Single substitutions in a minibinder against an NmrA family NAD(P)-binding protein

The target was an NmrA family NAD(P)-binding protein from Nonomuraea, possibly a single domain of it.

Target sequence: MRADLDDEAGLRATFLETSFFYEMFIYAGLSPHRGPDGTATLTLPMGDSVMALVAAEDIGRTAYGIFHSGARFVGRTVGLAGTHATGDQLAALFAKVLGEPVVYRPMTHDQLRAADIPDAEELGNMFQFFTQAADTFVGNRDLDLIRTLNPRLQPLEDWLLTHRPRLQAAL

Starting binder sequence: MLTPRQLARKLAKEGRDLARKLLRENGLPSDSVKKPRPLSAADDPDDDDSSDFPFIYVIKIEKDEYPD

Structure prediction before any mutation:
Amino acid sequence: MRADLDDEAGLRATFLETSFFYEMFIYAGLSPHRGPDGTATLTLPMGDSVMALVAAEDIGRTAYGIFHSGARFVGRTVGLAGTHATGDQLAALFAKVLGEPVVYRPMTHDQLRAADIPDAEELGNMFQFFTQAADTFVGNRDLDLIRTLNPRLQPLEDWLLTHRPRLQAAL
Amino acid sequence: MLTPRQLARKLAKEGRDLARKLLRENGLPSDSVKKPRPLSAADDPDDDDSSDFPFIYVIKIEKDEYPD
């Protein structure tokens, strides 16, 4: 979190830390898919945790806003998110966008690590971190603060609506 | 087809590039947006996933001449 602030240049800089990219739902195959009973199912190893997520485009917009905030964030780290959501809240957003019920089905981090997909082990490690450190990770990503830096911060629902055809094709 | 790690790295780079583009379009120094220094010797200097945790990227915003 502050590991990059130990040099003199870091004392005159702001660090912006990302969160889970919305784009991973589409391009890493993590969006809902139909289960055996035909129900669209969001399977993620989130347990009951809240996750912080963001559109990658909002990295640049928020960094620009930080630049214009003057000295306010010098020597600090700003956490970036556009949305906070549990697995059930994610499923509800997908259901709204897809126009059909979506259920959230938790899996374990080890089940994801063992999956036959590229980078499965690192994805499992990523989700383990998000669930184990959720209170701190989400708490450091204040959506109201980020909106002052980036008035065009994209909520997940808006982003999902833009990408609805890709999400439907993946079912 | 990019792996999830390659994709996330690409997206983080594109985010940093957008920040630089916005600065340039407004007559501001785009070199103020940087990669942080790598955290370990094994890290690729061009790889944005040098953070301590998988798929979390850090963008450094550094100015020598902050406007008042």

All structures and outcomes here came from computational prediction, and none was measured in an experiment.

In trial 1, the binder substitution K63P increased predicted affinity. K63, in the loop after the binder's strand, had packed against target F67 and donated a hydrogen bond to its backbone. Proline gave up the bond but kept the packing. Its compact ring may suit the aromatic surface while stiffening the loop. This variant became the parent, the design on which further substitutions were made.

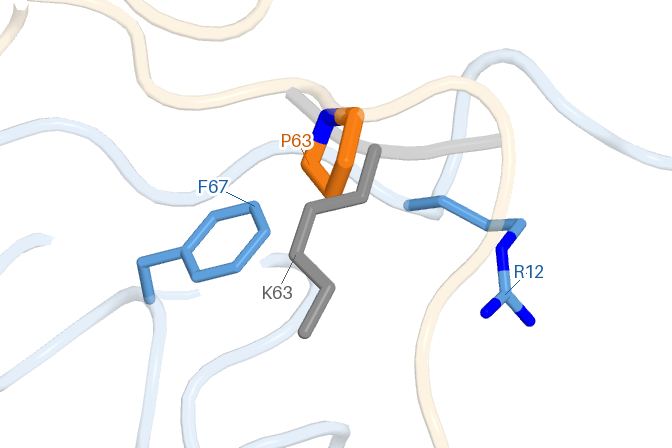
K63P near target R12 and F67, with the old side chain in gray, the new one in orange and target residues in blue. Throughout, dashed lines are the polar contacts of just the one model drawn; the text counts only contacts that most of the models share.

Trial 2, L22K, was predicted to be damaging. L22, in the binder's helix, lay against target Y64. Lysine retained that contact and also reached target R61, so the likely cost was a positive charge placed beside an arginine, where leucine had offered only a nonpolar surface. The parent was kept.

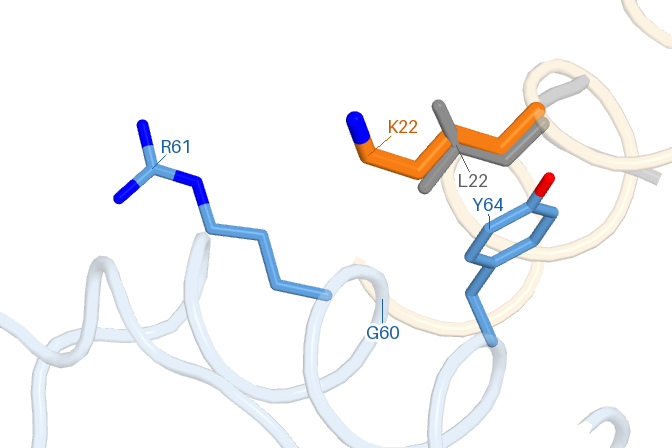
L22K with target G60, R61 and Y64.

D48P, in trial 3, was predicted to be tolerated. Neither aspartate nor proline made a lasting contact with the target from this binder loop, which probably explains why removing a charge and constraining the backbone mattered little. The substitution was not carried forward.

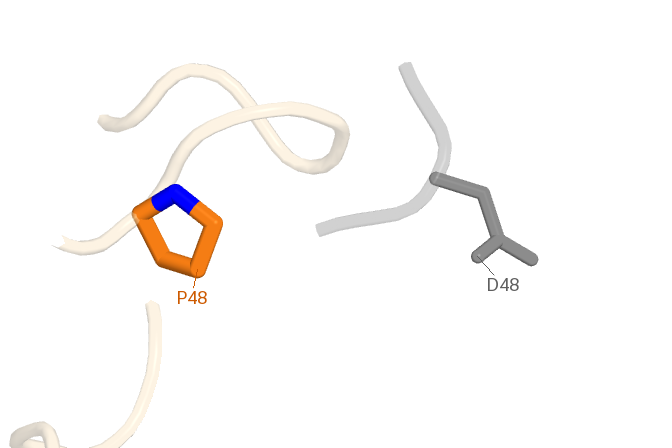
D48P, with the old binder superimposed on the new pose and no target residue near enough to show.

In trial 4, K60F left predicted affinity essentially unchanged. K60, on the binder's strand, touched target A13 and F15, whereas phenylalanine touched only F15. Any benefit from pairing two aromatic rings may have been offset by the lost contact with A13. The parent retained lysine.

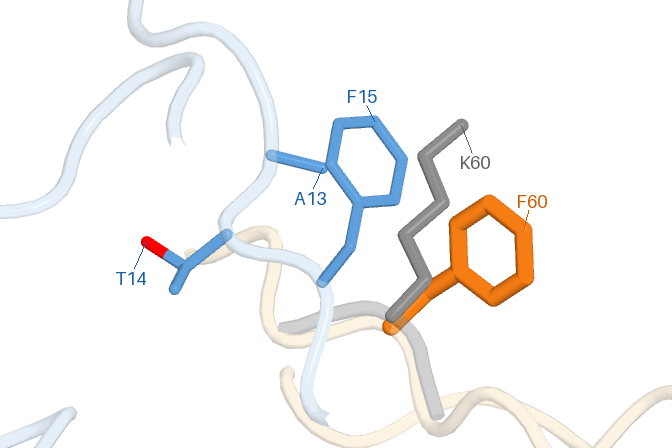
K60F beside target A13, T14 and F15.

Predicted affinity decreased with N26V in trial 5. From the binder's helix, N26 both packed against target Y64 and formed a hydrogen bond with it. Valine, whose side chain cannot make such a bond, only grazed the tyrosine. This suggested that a polar partner suits this part of Y64, and asparagine was kept.

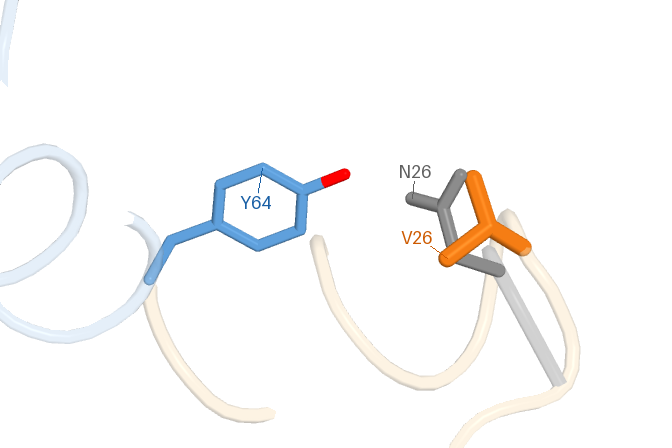
N26V next to target Y64.

Trial 6, I56Q, was predicted to be tolerated. I56, in the loop just before the binder's strand, rested on target F129, F130 and F137. Glutamine made only glancing contacts with target E17, T18, F137 and R141. The contacts did not explain why leaving this aromatic cluster cost so little, but a hydrophobic side chain appeared dispensable here. The parent stayed the same.

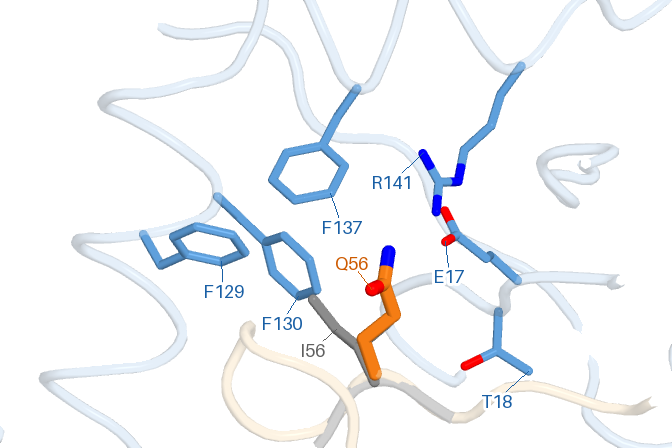
I56Q among target E17, T18, F129, F130, F137 and R141.

F55S lowered predicted affinity in trial 7. The ring of F55, in the same binder loop, packed against target M24, E122, L123 and M126, a largely nonpolar patch on the target's helices. Serine held none of these contacts, and binder T3 also lost its hydrogen bond to target D119. Binder F53 picked up M126, but this apparently could not replace the large hydrophobic side chain. F55 was retained.

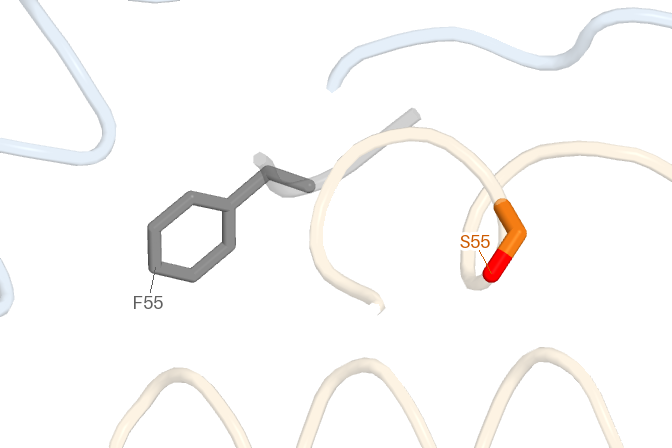
F55S, with the old binder overlaid on the new pose and no target residue within drawing range.

In trial 8, I61W was predicted to be severely damaging. I61, on the binder's strand, formed a backbone hydrogen bond with target T14 and packed against target A63, I66 and F67. With tryptophan the binder's pose shifted: the backbone bond moved to target R12, and the side chain lay against R12, G70 and V74. The indole was probably too large for the site that isoleucine filled, disturbing the strand pairing. The variant was discarded.

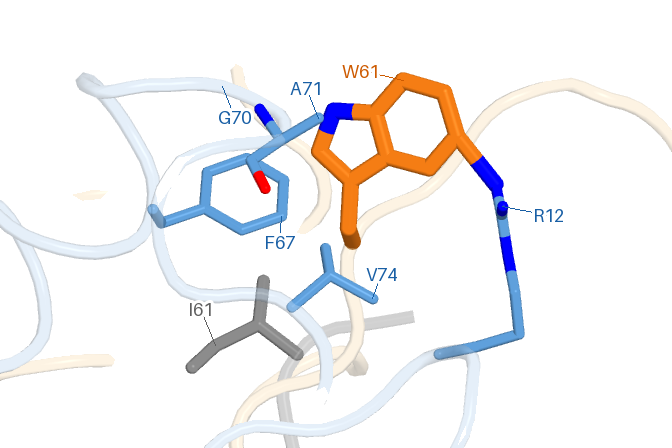
I61W with target R12, F67, G70, A71 and V74, the old binder superimposed on the new pose.

Trial 9, L22V, caused a large decrease in predicted affinity. Valine still touched target Y64, as leucine had, so the contacts alone did not account for the loss. Being shorter and branched at the beta carbon, valine may have covered the ring less well and suited the binder's helix poorly. Leucine stayed in place.

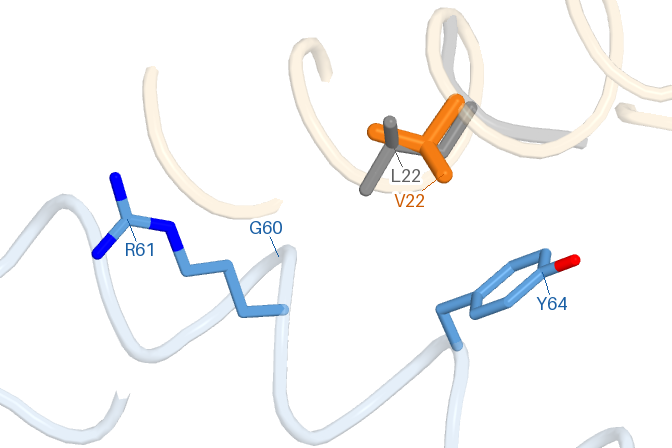
L22V alongside target G60, R61 and Y64.

A19G was predicted to be tolerated in trial 10. A19, in the binder's helix, sat against target G60, where the absence of a side chain lets two helices approach closely. Glycine made only faint contact there, while binder A12 gained a contact with target F21 and binder L22 one with target R61. The alanine methyl seemed to contribute little, and the parent was unchanged.

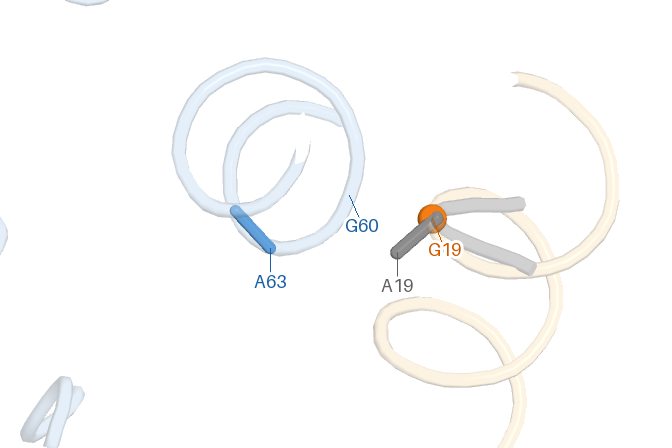
A19G opposite target G60 and A63.

In trial 11, Y57H had no appreciable effect on predicted affinity. In the parent, this binder strand residue held target T18 through backbone hydrogen bonds, and histidine preserved them. An interaction made by the main chain would be expected to survive such an exchange of rings. The substitution was not adopted.

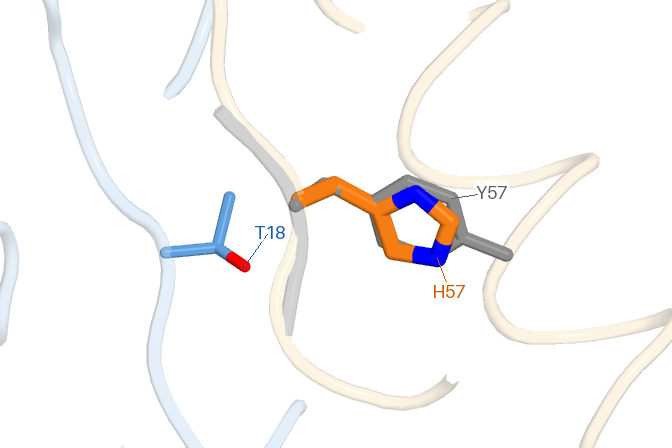
Y57H beside target T18.

L11A, in trial 12, was predicted to be damaging. L11 extended from the binder's helix to target F21, E23 and A56, whereas alanine reached only F21. The methyl group probably left unfilled a space that leucine had occupied between the two proteins. The parent kept L11.

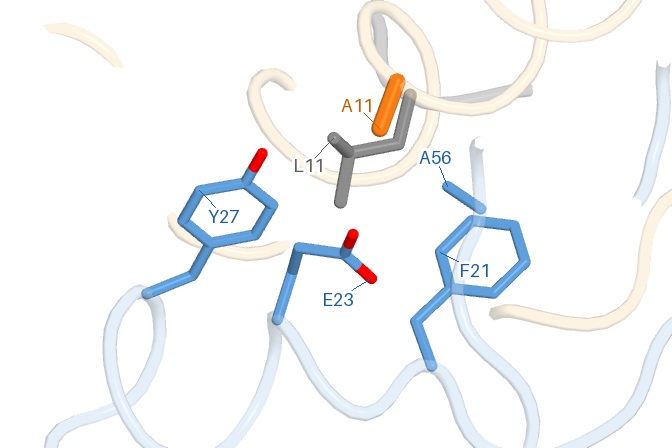
L11A with target F21, E23, Y27 and A56.

In trial 13, K13L was predicted to be advantageous. Neither side chain at this position in the binder's helix made a persistent contact with the target. Elsewhere, binder P54 gained a contact with target E122, and binder I56 gained target S19 while losing F129 and F137. These changes offered no direct explanation, although leucine may have stabilized the binder's own fold. This variant, carrying K63P and K13L, became the parent.

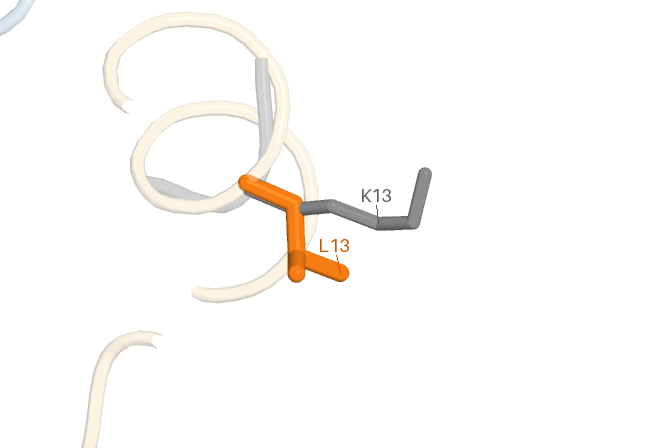
K13L, with no target residue close enough to appear.

Predicted affinity fell sharply with A19L in trial 14. Where alanine had rested on target G60, leucine lay against target A63 and Y64. Binder P29 also lost its contact with target F67, and binder F55 its contact with target M24. Given that glycine had been tolerated, the likely problem was excess bulk between closely packed helices. Alanine was retained.

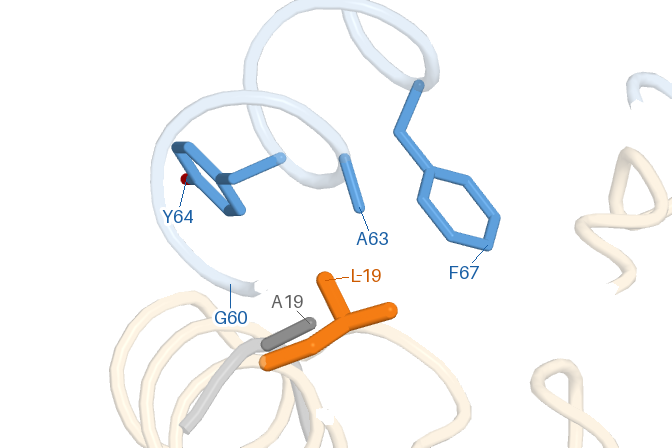
A19L among target G60, A63, Y64 and F67.

Trial 15, R5N, was predicted to be tolerated. R5, near the start of the binder's helix, formed salt bridges with target D119 and E122 and a backbone hydrogen bond to D119. Asparagine kept the backbone bond and replaced the salt bridges with hydrogen bonds to the same residues. A neutral donor thus appeared to serve this acidic patch about as well as a positive charge. The parent kept arginine.

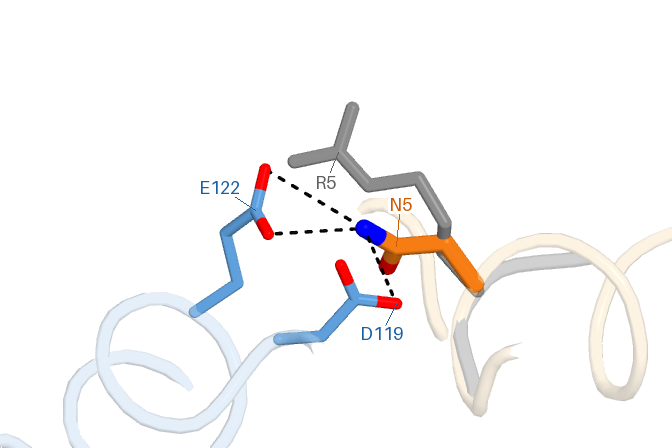
R5N facing target D119 and E122.

In trial 16, L22M left predicted affinity about the same. Methionine packed against target Y64 just as leucine did. Together with the losses for lysine and valine, this suggested that the position favors an uncharged, fairly long side chain that sits well in a helix. Methionine was not carried forward.

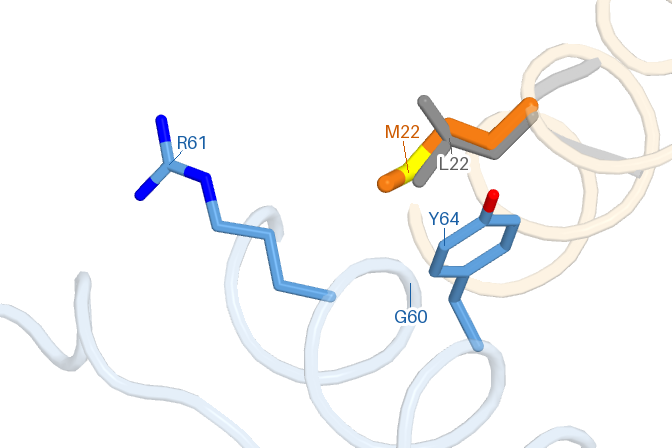
L22M near target G60, R61 and Y64.

The binder substitution I59V was predicted to be tolerated in trial 17. On the binder's strand, isoleucine formed a backbone hydrogen bond with target L16 and packed against the target's own I59. Valine lost the packing but kept the bond, and binder R5 lost its salt bridge with target D119. Both isoleucine and valine favor strands, so preserving the pairing may have been sufficient. The parent was left unchanged.

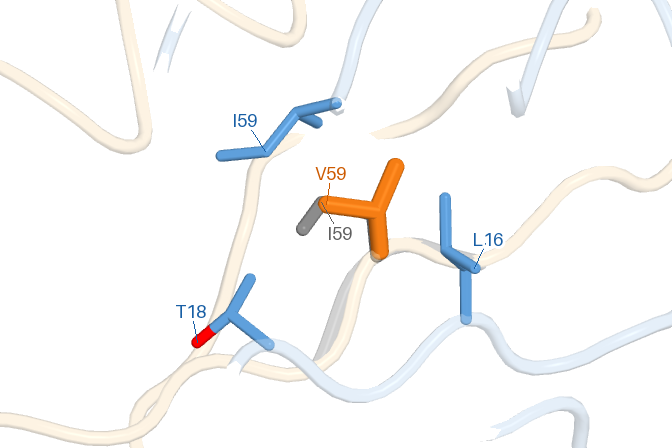
Binder I59V with target L16, T18 and I59.

In trial 18, P29I produced a large decrease in predicted affinity. P29, in the loop after the binder's helix, had packed against target F67. The isoleucine variant could not be placed reliably on the target, so its contacts were unknown. Proline may have shaped the loop as well as touching the ring, though this remained uncertain. The variant was discarded.

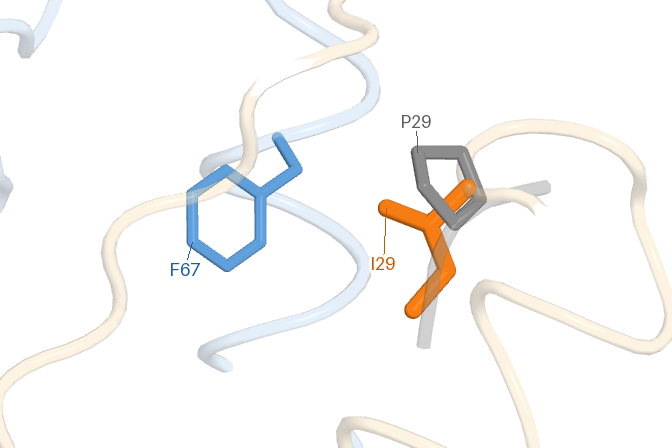
P29I near target F67.

The best design overall was the parent from trial 13, carrying K63P and K13L. Its predicted affinity was far higher than that of the starting binder, and its interface was modelled with confidence.

Final binder sequence: MLTPRQLARKLALEGRDLARKLLRENGLPSDSVKKPRPLSAADDPDDDDSSDFPFIYVIKIEPDEYPD

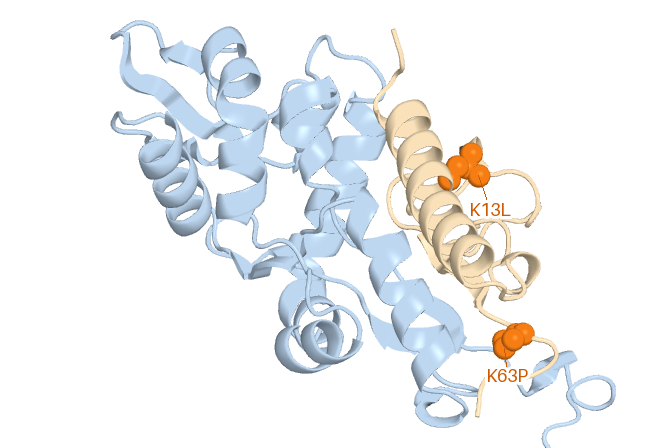
The final complex, with the target in pale blue, the binder in pale orange and the side chains that differ from the start as orange spheres.

Overall, the predictions favored a binder that laid a helix across target F21, G60 and Y64 and paired a strand with target T14, L16 and T18. In the binder's helix, they favored leucine at 11, alanine or glycine at 19, leucine or methionine at 22, and a hydrogen-bonding asparagine at 26. Binder F55 supplied a large hydrophobic group for the patch around target M24, L123 and M126, and binder I61 a medium-sized aliphatic one for target A63 and I66. Prolines were favored at binder positions 29 and 63, both against target F67, as was leucine at 13, away from direct contact. Arginine or asparagine at binder position 5 suited target D119 and E122, and binder positions 48, 56, 57, 59 and 60 each accepted the one alternative tried. The predictions argued against adding bulk at binder positions 19 and 61, truncating 11 or 55, placing lysine or valine at 22, removing the polar group at 26, and exchanging the proline at 29 for isoleucine.